The binder covers a mostly polar face of its target, a carboxypeptidase regulatory-like domain-containing protein from Lacipirellulaceae. This surface is made of β-strands rich in threonine, serine and glutamine, edged by loops that carry charged side chains. Every structure here, and every gain, loss or tie in binding, is computed rather than measured.

Target sequence: MAVLCLACTLAVGCGFGSSNTARVTGTVTIGGKPIPDDASALITISPASGGEVKPATAPINSGKYEAPNAPTGPVNVTFQITRPVGPKQFSERTGQEYQKQKDLVPSQRSTGIAATITGENPTLDFDL

Starting binder, a 75-residue helical minibinder: SLEKLADKILSQDDLDISYIPYFINQLKINLQKGMSVEKIEKVIIKFKDRLEKRKFKAYDEAKKLIHRYFQNYFN

The two are predicted to dock like this:
């Protein structure tokens, strides 16, 4: 009994969760160029219809991502890619050091890219 | 709506961190569609306050995500 429960937790990757999800991998570029090394980058895959399946979010590292439990079917794919610009500053309002962030996602892509997730391990590449 | 999405996120027993980038994307969409920066700020402040009160294990990670993407507007 306990061993089977442990095996279920170890399978947090493929096969754990709902049968209506897929492990999506791929690459992301911006205008045909790599994402800058100092950028923070996330991909979010969400159901297009606002269905019951939750969104999947994954980091984009060296232009590559893996979203292990992405919803299947029609989806909207959005990106959060920012880099720090300028000097570090101090906010009197929050009492914290901060740095301005430049959004690298082109404005025409800011609401997302429509896609369809089919199969168990699809590859989806994006150029923003 | 943004309020209904916030309510759904905050009703969970444990915070599923995947909803935080999704919430951030919805804020970006509303800002792009003309919601004022002041209104977005109020939504974010209220949401962070509610997250903190829930004492989720992932609260610090959620706060970092929110701050990173909206730091220019809410410092």
């Amino acid at each position: 009994m306990a061993v089977l429960c442990l095996a279920c937790t170890l399978a947090v990757g493929c096969g754990f969760g709902s049968s209506n999800t897929a492990r999506v991998t791929g690459t992301v570029t911006i205008g045909g160029k790599p994402i800058p090394d100092d950028a923070s980058a996330l991909i979010t895959i969400s159901p297009a219809s606002g269905g019951e399946v939750k969104p999947a979010t994954a980091p984009i590292n060296s232009g590559k991502y893996e979203a292990p439990n992405a919803p299947t079917g029609p989806v909207n794919v959005t990106f959060q890619i920012t880099r720090p610009v300028g000097p570090k500053q101090f906010s009197e309002r929050t009492g914290q050091e901060y740095q301005k962030q430049k959004d690298l996602v082109p404005s025409q892509r800011s609401t997302g890219i429509a896609a369809t997730i089919t199969g168990e391990n699809p590859t989806l590449d994006f150029d923003l | 709506s943004l309020e209904k999405l916030a309510d759904k996120i905050l009703s969970q027993d444990d915070l599923d961190i995947s909803y935080i980038p999704y919430f951030i994307n919805q804020l970006k969409i509303n800002l792009q569609k003309g919601m004022s920066v002041e209104k977005i700020e109020k939504v974010i402040i209220k949401f962070k306050d509610r997250l903190e009160k829930r004492k989720f294990k992932a609260y610090d990670e959620a706060k970092k995500l929110i701050h990173r993407y909206f730091q220019n507007y809410f410092n």

Binder helix 2 lies across the target's strands, helix 4 runs from target S40 toward Y98 and Q101, and helix 3 reaches target R93. Each step alters the parent sequence, meaning the best design so far, and is compared with it.

Engineered into the starting binder, D16N+S18Y+K28E is predicted to loosen binding. The variant has no reliable placement on the target. In the parent sequence, loop residue D16 forms a salt bridge with target K54, while on helix 2, S18 hydrogen-bonds through its backbone to target T57 and K28 pairs with target D103. Removing one charge, reversing another and adding a bulky ring could each hurt, and this step cannot separate them.

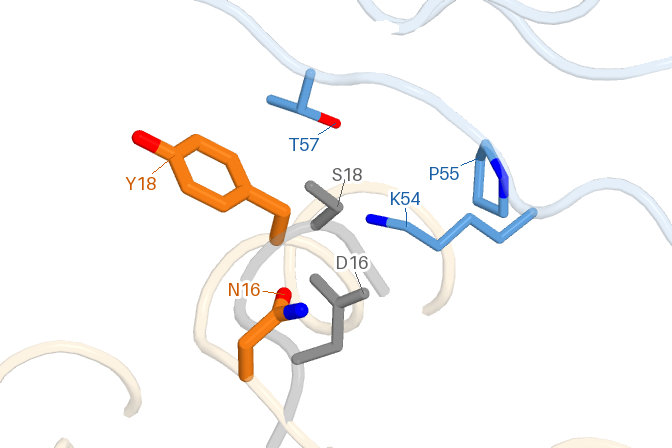
S18Y and D16N, laid onto the earlier design's pose near target K54, P55 and T57, with old side chains in gray, new ones in orange and target residues in blue. Each close-up shows one of several predicted models, with close polar atoms joined by dashes; the text goes by what most predictions agree on, which may be fewer bonds.

In the presence of E41W, modelled binding appears enhanced. This helix 3 position trades a salt bridge with target R93 for packing against the same arginine, plausibly because an indole ring offers a broad surface to the guanidinium group. Binder P21 loses its backbone hydrogen bond to target Q80. E41W enters the parent sequence.

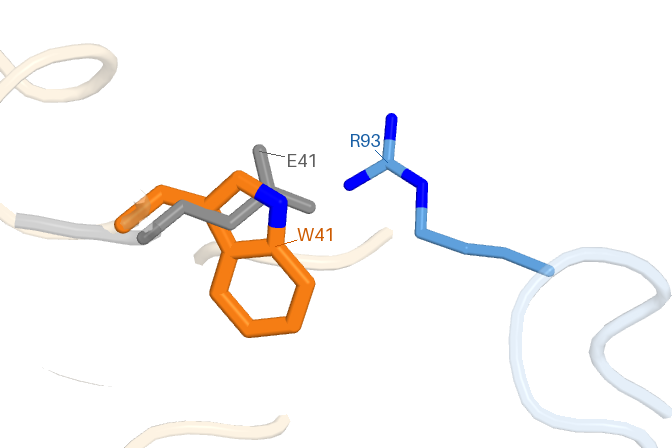
E41W beside target R93.

For I24Y+N25L versus the parent sequence, the prediction is much weaker binding. No dependable complex emerges. Both positions sit on helix 2, where I24 rests against target Q80 and N25 hydrogen-bonds to target T78 and Q80. Leucine cannot make those bonds and tyrosine may crowd the strand, though either change could be responsible.

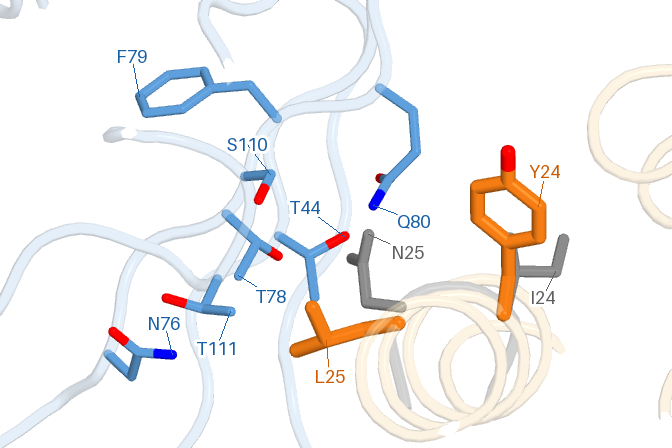
N25L and I24Y near target T44, T78, Q80 and T111.

Y22G+Y69K+F74L renders the binder far less sticky toward the target in the model, and its docking becomes uncertain. Y22 on helix 2 had covered target T44, S46 and P55. Y69 on helix 4 had packed against target L42, Q80 and T82 and hydrogen-bonded to target S40, whereas F74 had no lasting contact. Losing both tyrosines probably strips away useful surface, and glycine may also destabilize the helix.

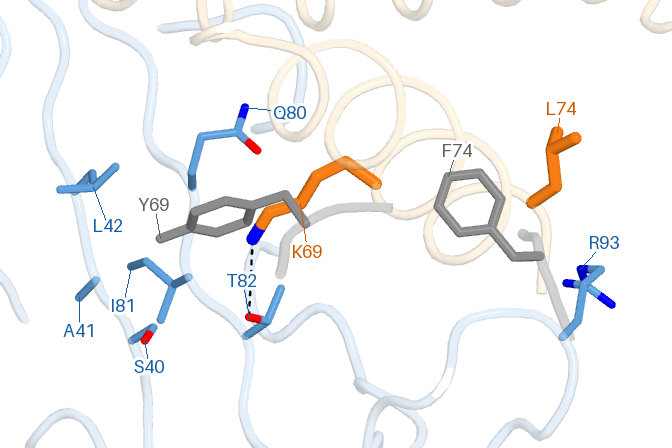
Y69K and F74L near target S40, L42, Q80, T82 and R93.

Y19T yields a binder that is expected to grip the target less firmly. The helix 2 tyrosine lies against target K54 and P55, and an aromatic ring suits both a lysine's aliphatic stem and a proline ring. Threonine is probably too short to cover them, and the model cannot settle on a binding mode.

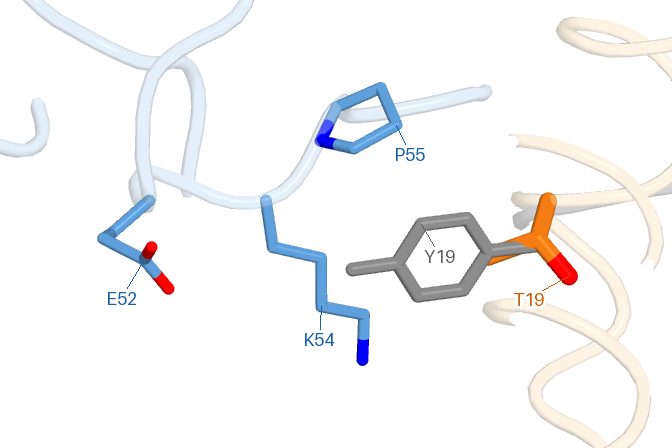
Y19T near target E52, K54 and P55.

In this binder, L65F reduces predicted binding. The helix 4 leucine only grazes target L42. A larger hydrophobic group might seem a way to close that gap, but the variant has no convincing pose, suggesting that the rigid ring does not fit.

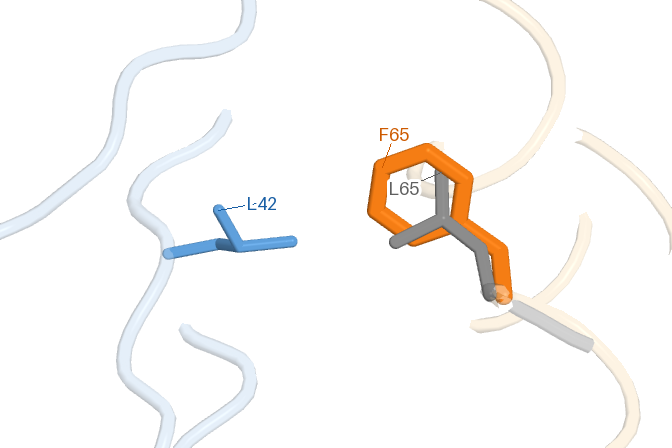
L65F beside target L42.

Introduced into the parent sequence, I24T tightens computed binding. Isoleucine merely packed against target Q80, while threonine keeps the branched shape and adds a hydroxyl that hydrogen-bonds to it. The backbone bond from binder P21 to that glutamine also returns. A small polar partner seems to suit the target's amide, and I24T is kept.

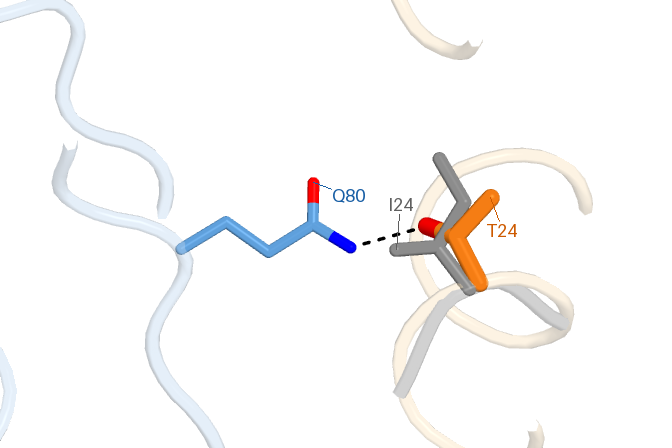
I24T beside target Q80.

With N25T, predicted binding appears greatly diminished. Threonine still touches target T78 and bonds to target Q80, but the hydrogen bond to T78 and the packing on Q80 disappear, as does the backbone bond from binder P21. Asparagine's longer, two-ended amide can probably bridge these target residues in a way a hydroxyl cannot.

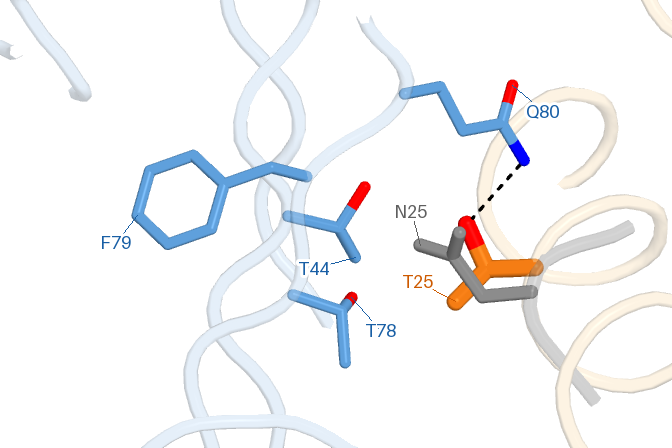
N25T near target T44, T78, F79 and Q80.

Set against the parent sequence, P21A+I29H+Y73E is predicted to bind much tighter. On helix 2, A21 gives up proline's contact with target L42 but keeps those with T57 and Q80, and H29 packs on target T111 as isoleucine did. E73 on helix 4 brushes target R93, where tyrosine had no regular partner.

Nearby, binder D14 gains a backbone hydrogen bond to target K54, and binder S18 shifts its bonding from target T57 to the backbone of P55. Binder D16 stops packing on target K54, and binder K28 loses its salt bridge with target D103. Helix 2 may be seating differently, but no single change can take the credit. All three are carried forward.

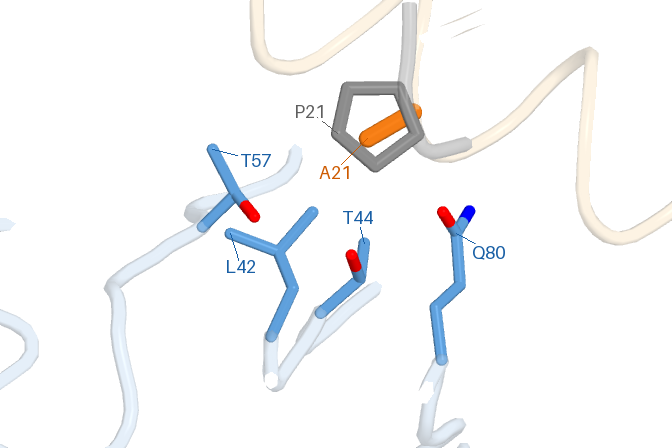
P21A near target L42, T44, T57 and Q80.

Y69I+F74L leaves the modelled binder about as sticky as before. I69 packs on target Q80 as the tyrosine did, and position 74 skims target R93 and T94 with either side chain. Binder N25 swaps a hydrogen bond from target Q80 to T44, while binder A21 loses its bond to target Q80 and binder S18 its packing on target T57. Neither ring seems essential here, and the parent sequence stands.

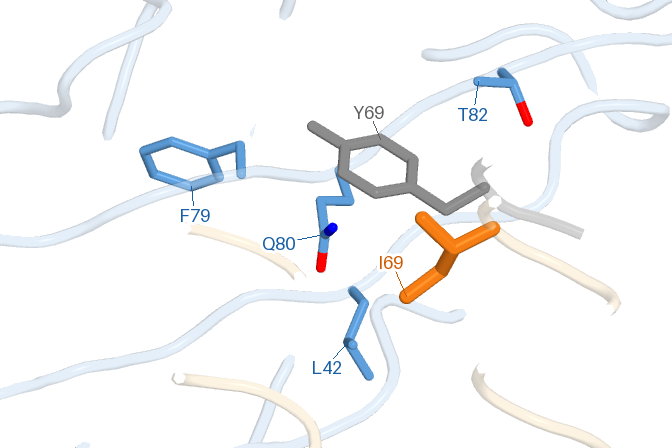
Y69I near target L42, F79, Q80 and T82.

R68Q gives a binder expected to hold the target about as firmly. On helix 4, glutamine retains arginine's packing on target S40 and adds hydrogen bonds to target S40, T82 and Q101, while binder A21 loses its backbone bond to target Q80. The new bonds bring no net gain, perhaps because they replace bonds to water. R68 stays.

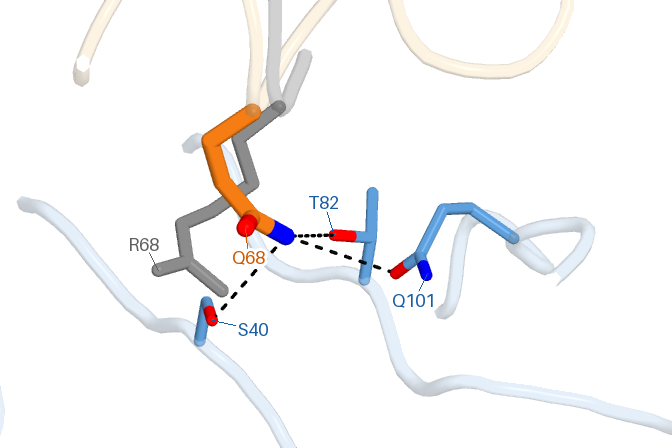
R68Q among target S40, T82 and Q101.

L65R lowers computed binding. Arginine packs more fully on target L42 than leucine did, and binder Y69 gains contact with target T82, so the contacts do not explain the loss. Placing a charge beside a hydrophobic residue may be costly, and together with L65F the result suggests limited room for larger side chains.

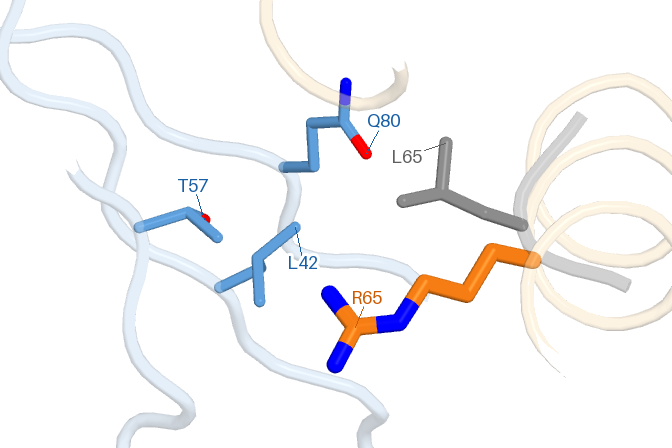
L65R near target L42, T57 and Q80.

Built into the parent sequence, E38Y roughly preserves predicted binding. Neither glutamate nor tyrosine at this helix 3 position makes sustained contact with the target, which fits the lack of effect. The change is not adopted.

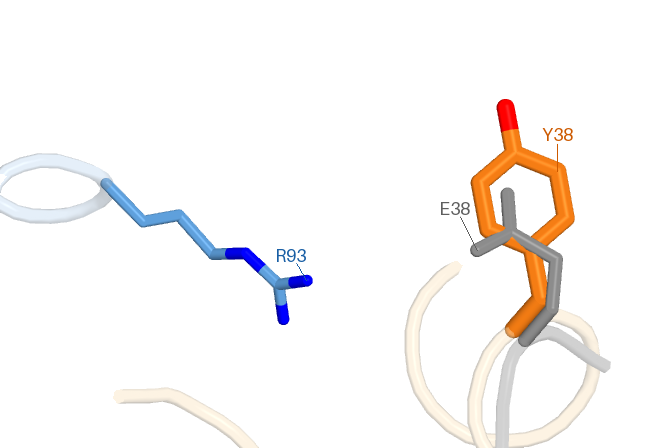
E38Y with target R93.

With Y69I+Q71A in place, binding appears stronger in the model. I69 again packs on target Q80. Q71 on helix 4 had bonded to the backbone of target Q99 and leaned on target Q101, whereas alanine only lightly meets these residues and target Y98. Binder L65 now packs on target L42, and binder R68 bonds to target T82 and the S40 backbone, although binder A21 loses its bond to target Q80.

The smaller side chains may let helix 4 settle closer. Y69I was neutral alongside F74L, which hints at a role for Q71A, but neither is tested alone. Both join the parent sequence.

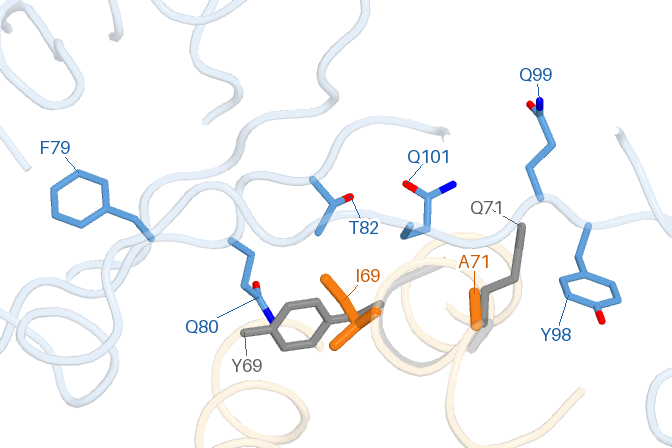
Q71A and Y69I near target Q80, T82, Y98, Q99 and Q101.

Comparing D14W+S18G with the parent sequence, the variant is expected to bind far more weakly. Loop residue D14 had packed on target K54 and bonded to it through the backbone, but tryptophan hardly reaches it. Glycine loses serine's hydrogen bond to the target P55 backbone and nearly all its packing along P55, A56 and T57. Either loss could loosen this end of the interface.

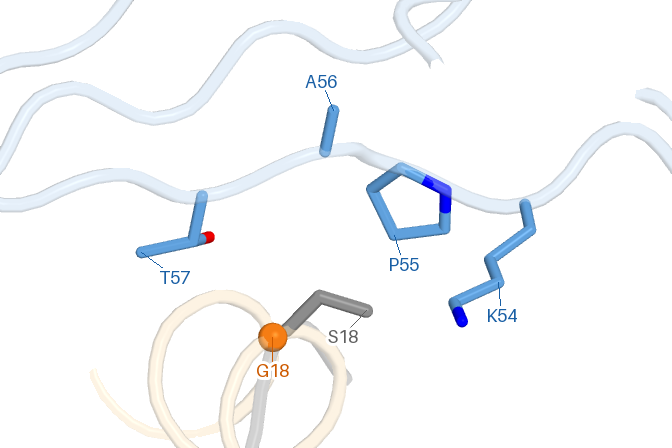
S18G near target K54, P55, A56 and T57.

S18N makes the binder much less sticky toward the target, as computed. Asparagine packs on target K54 and A56 and bonds to the T57 backbone instead of that of P55, while binder N25 gains a bond to target T44. Polarity alone seems insufficient at position 18, where serine's small size probably allows a closer fit to the target backbone.

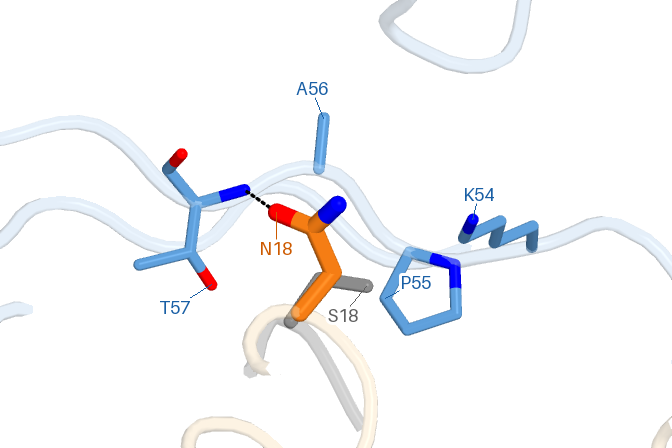
S18N near target K54, P55, A56 and T57.

The reversion W41E produces a binder predicted to grip about as firmly as the parent sequence. The salt bridge with target R93 returns in place of ring packing. Binder F74 gains a backbone bond to that arginine, and binder H67 gains contacts with target Q96 and the E97 backbone. Tryptophan's earlier advantage therefore seems to depend on the rest of the design. W41 is retained.

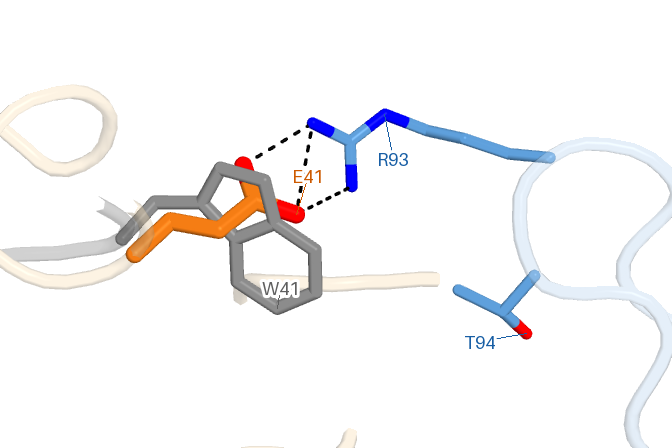
W41E near target R93 and T94.

The best design overall carries P21A+I24T+I29H+W41 from E41W, together with Y69I+Q71A+Y73E. It is predicted to bind far better than the starting binder, with a confidently modelled interface.

Final binder: SLEKLADKILSQDDLDISYIAYFTNQLKHNLQKGMSVEKIWKVIIKFKDRLEKRKFKAYDEAKKLIHRIFANEFN

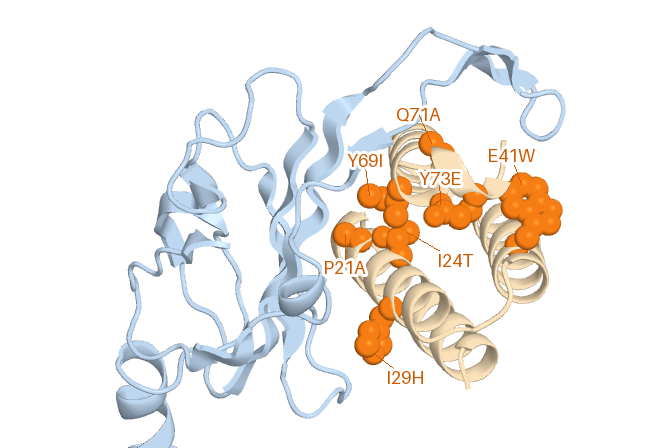
The whole final complex, with the target in pale blue, the binder in pale orange and side chains that differ from the start as orange spheres.

The predictions favor a binder whose helix 2 fits closely against the target from K54 to T57 and across T78 and Q80. That means a small serine at binder position 18, an aromatic ring at 19, a hydrogen-bonding threonine at 24 and an asparagine at 25. Binder Y22, D14 and D16 also engage this region and look worth keeping, though they are only altered in combination. A21, H29 and E73 are favored as a set.

On helix 4, the predictions favor leucine at 65 against target L42 and the compact pair I69 and A71, with either arginine or glutamine at 68. Target R93 accepts an aromatic or an acidic partner at binder position 41. The changes to avoid are enlarging binder residues 18 or 65, shrinking Y19 and replacing the N25 amide. On this polar surface, additional contacts do not by themselves improve predicted binding, and side-chain size and placement appear to matter more.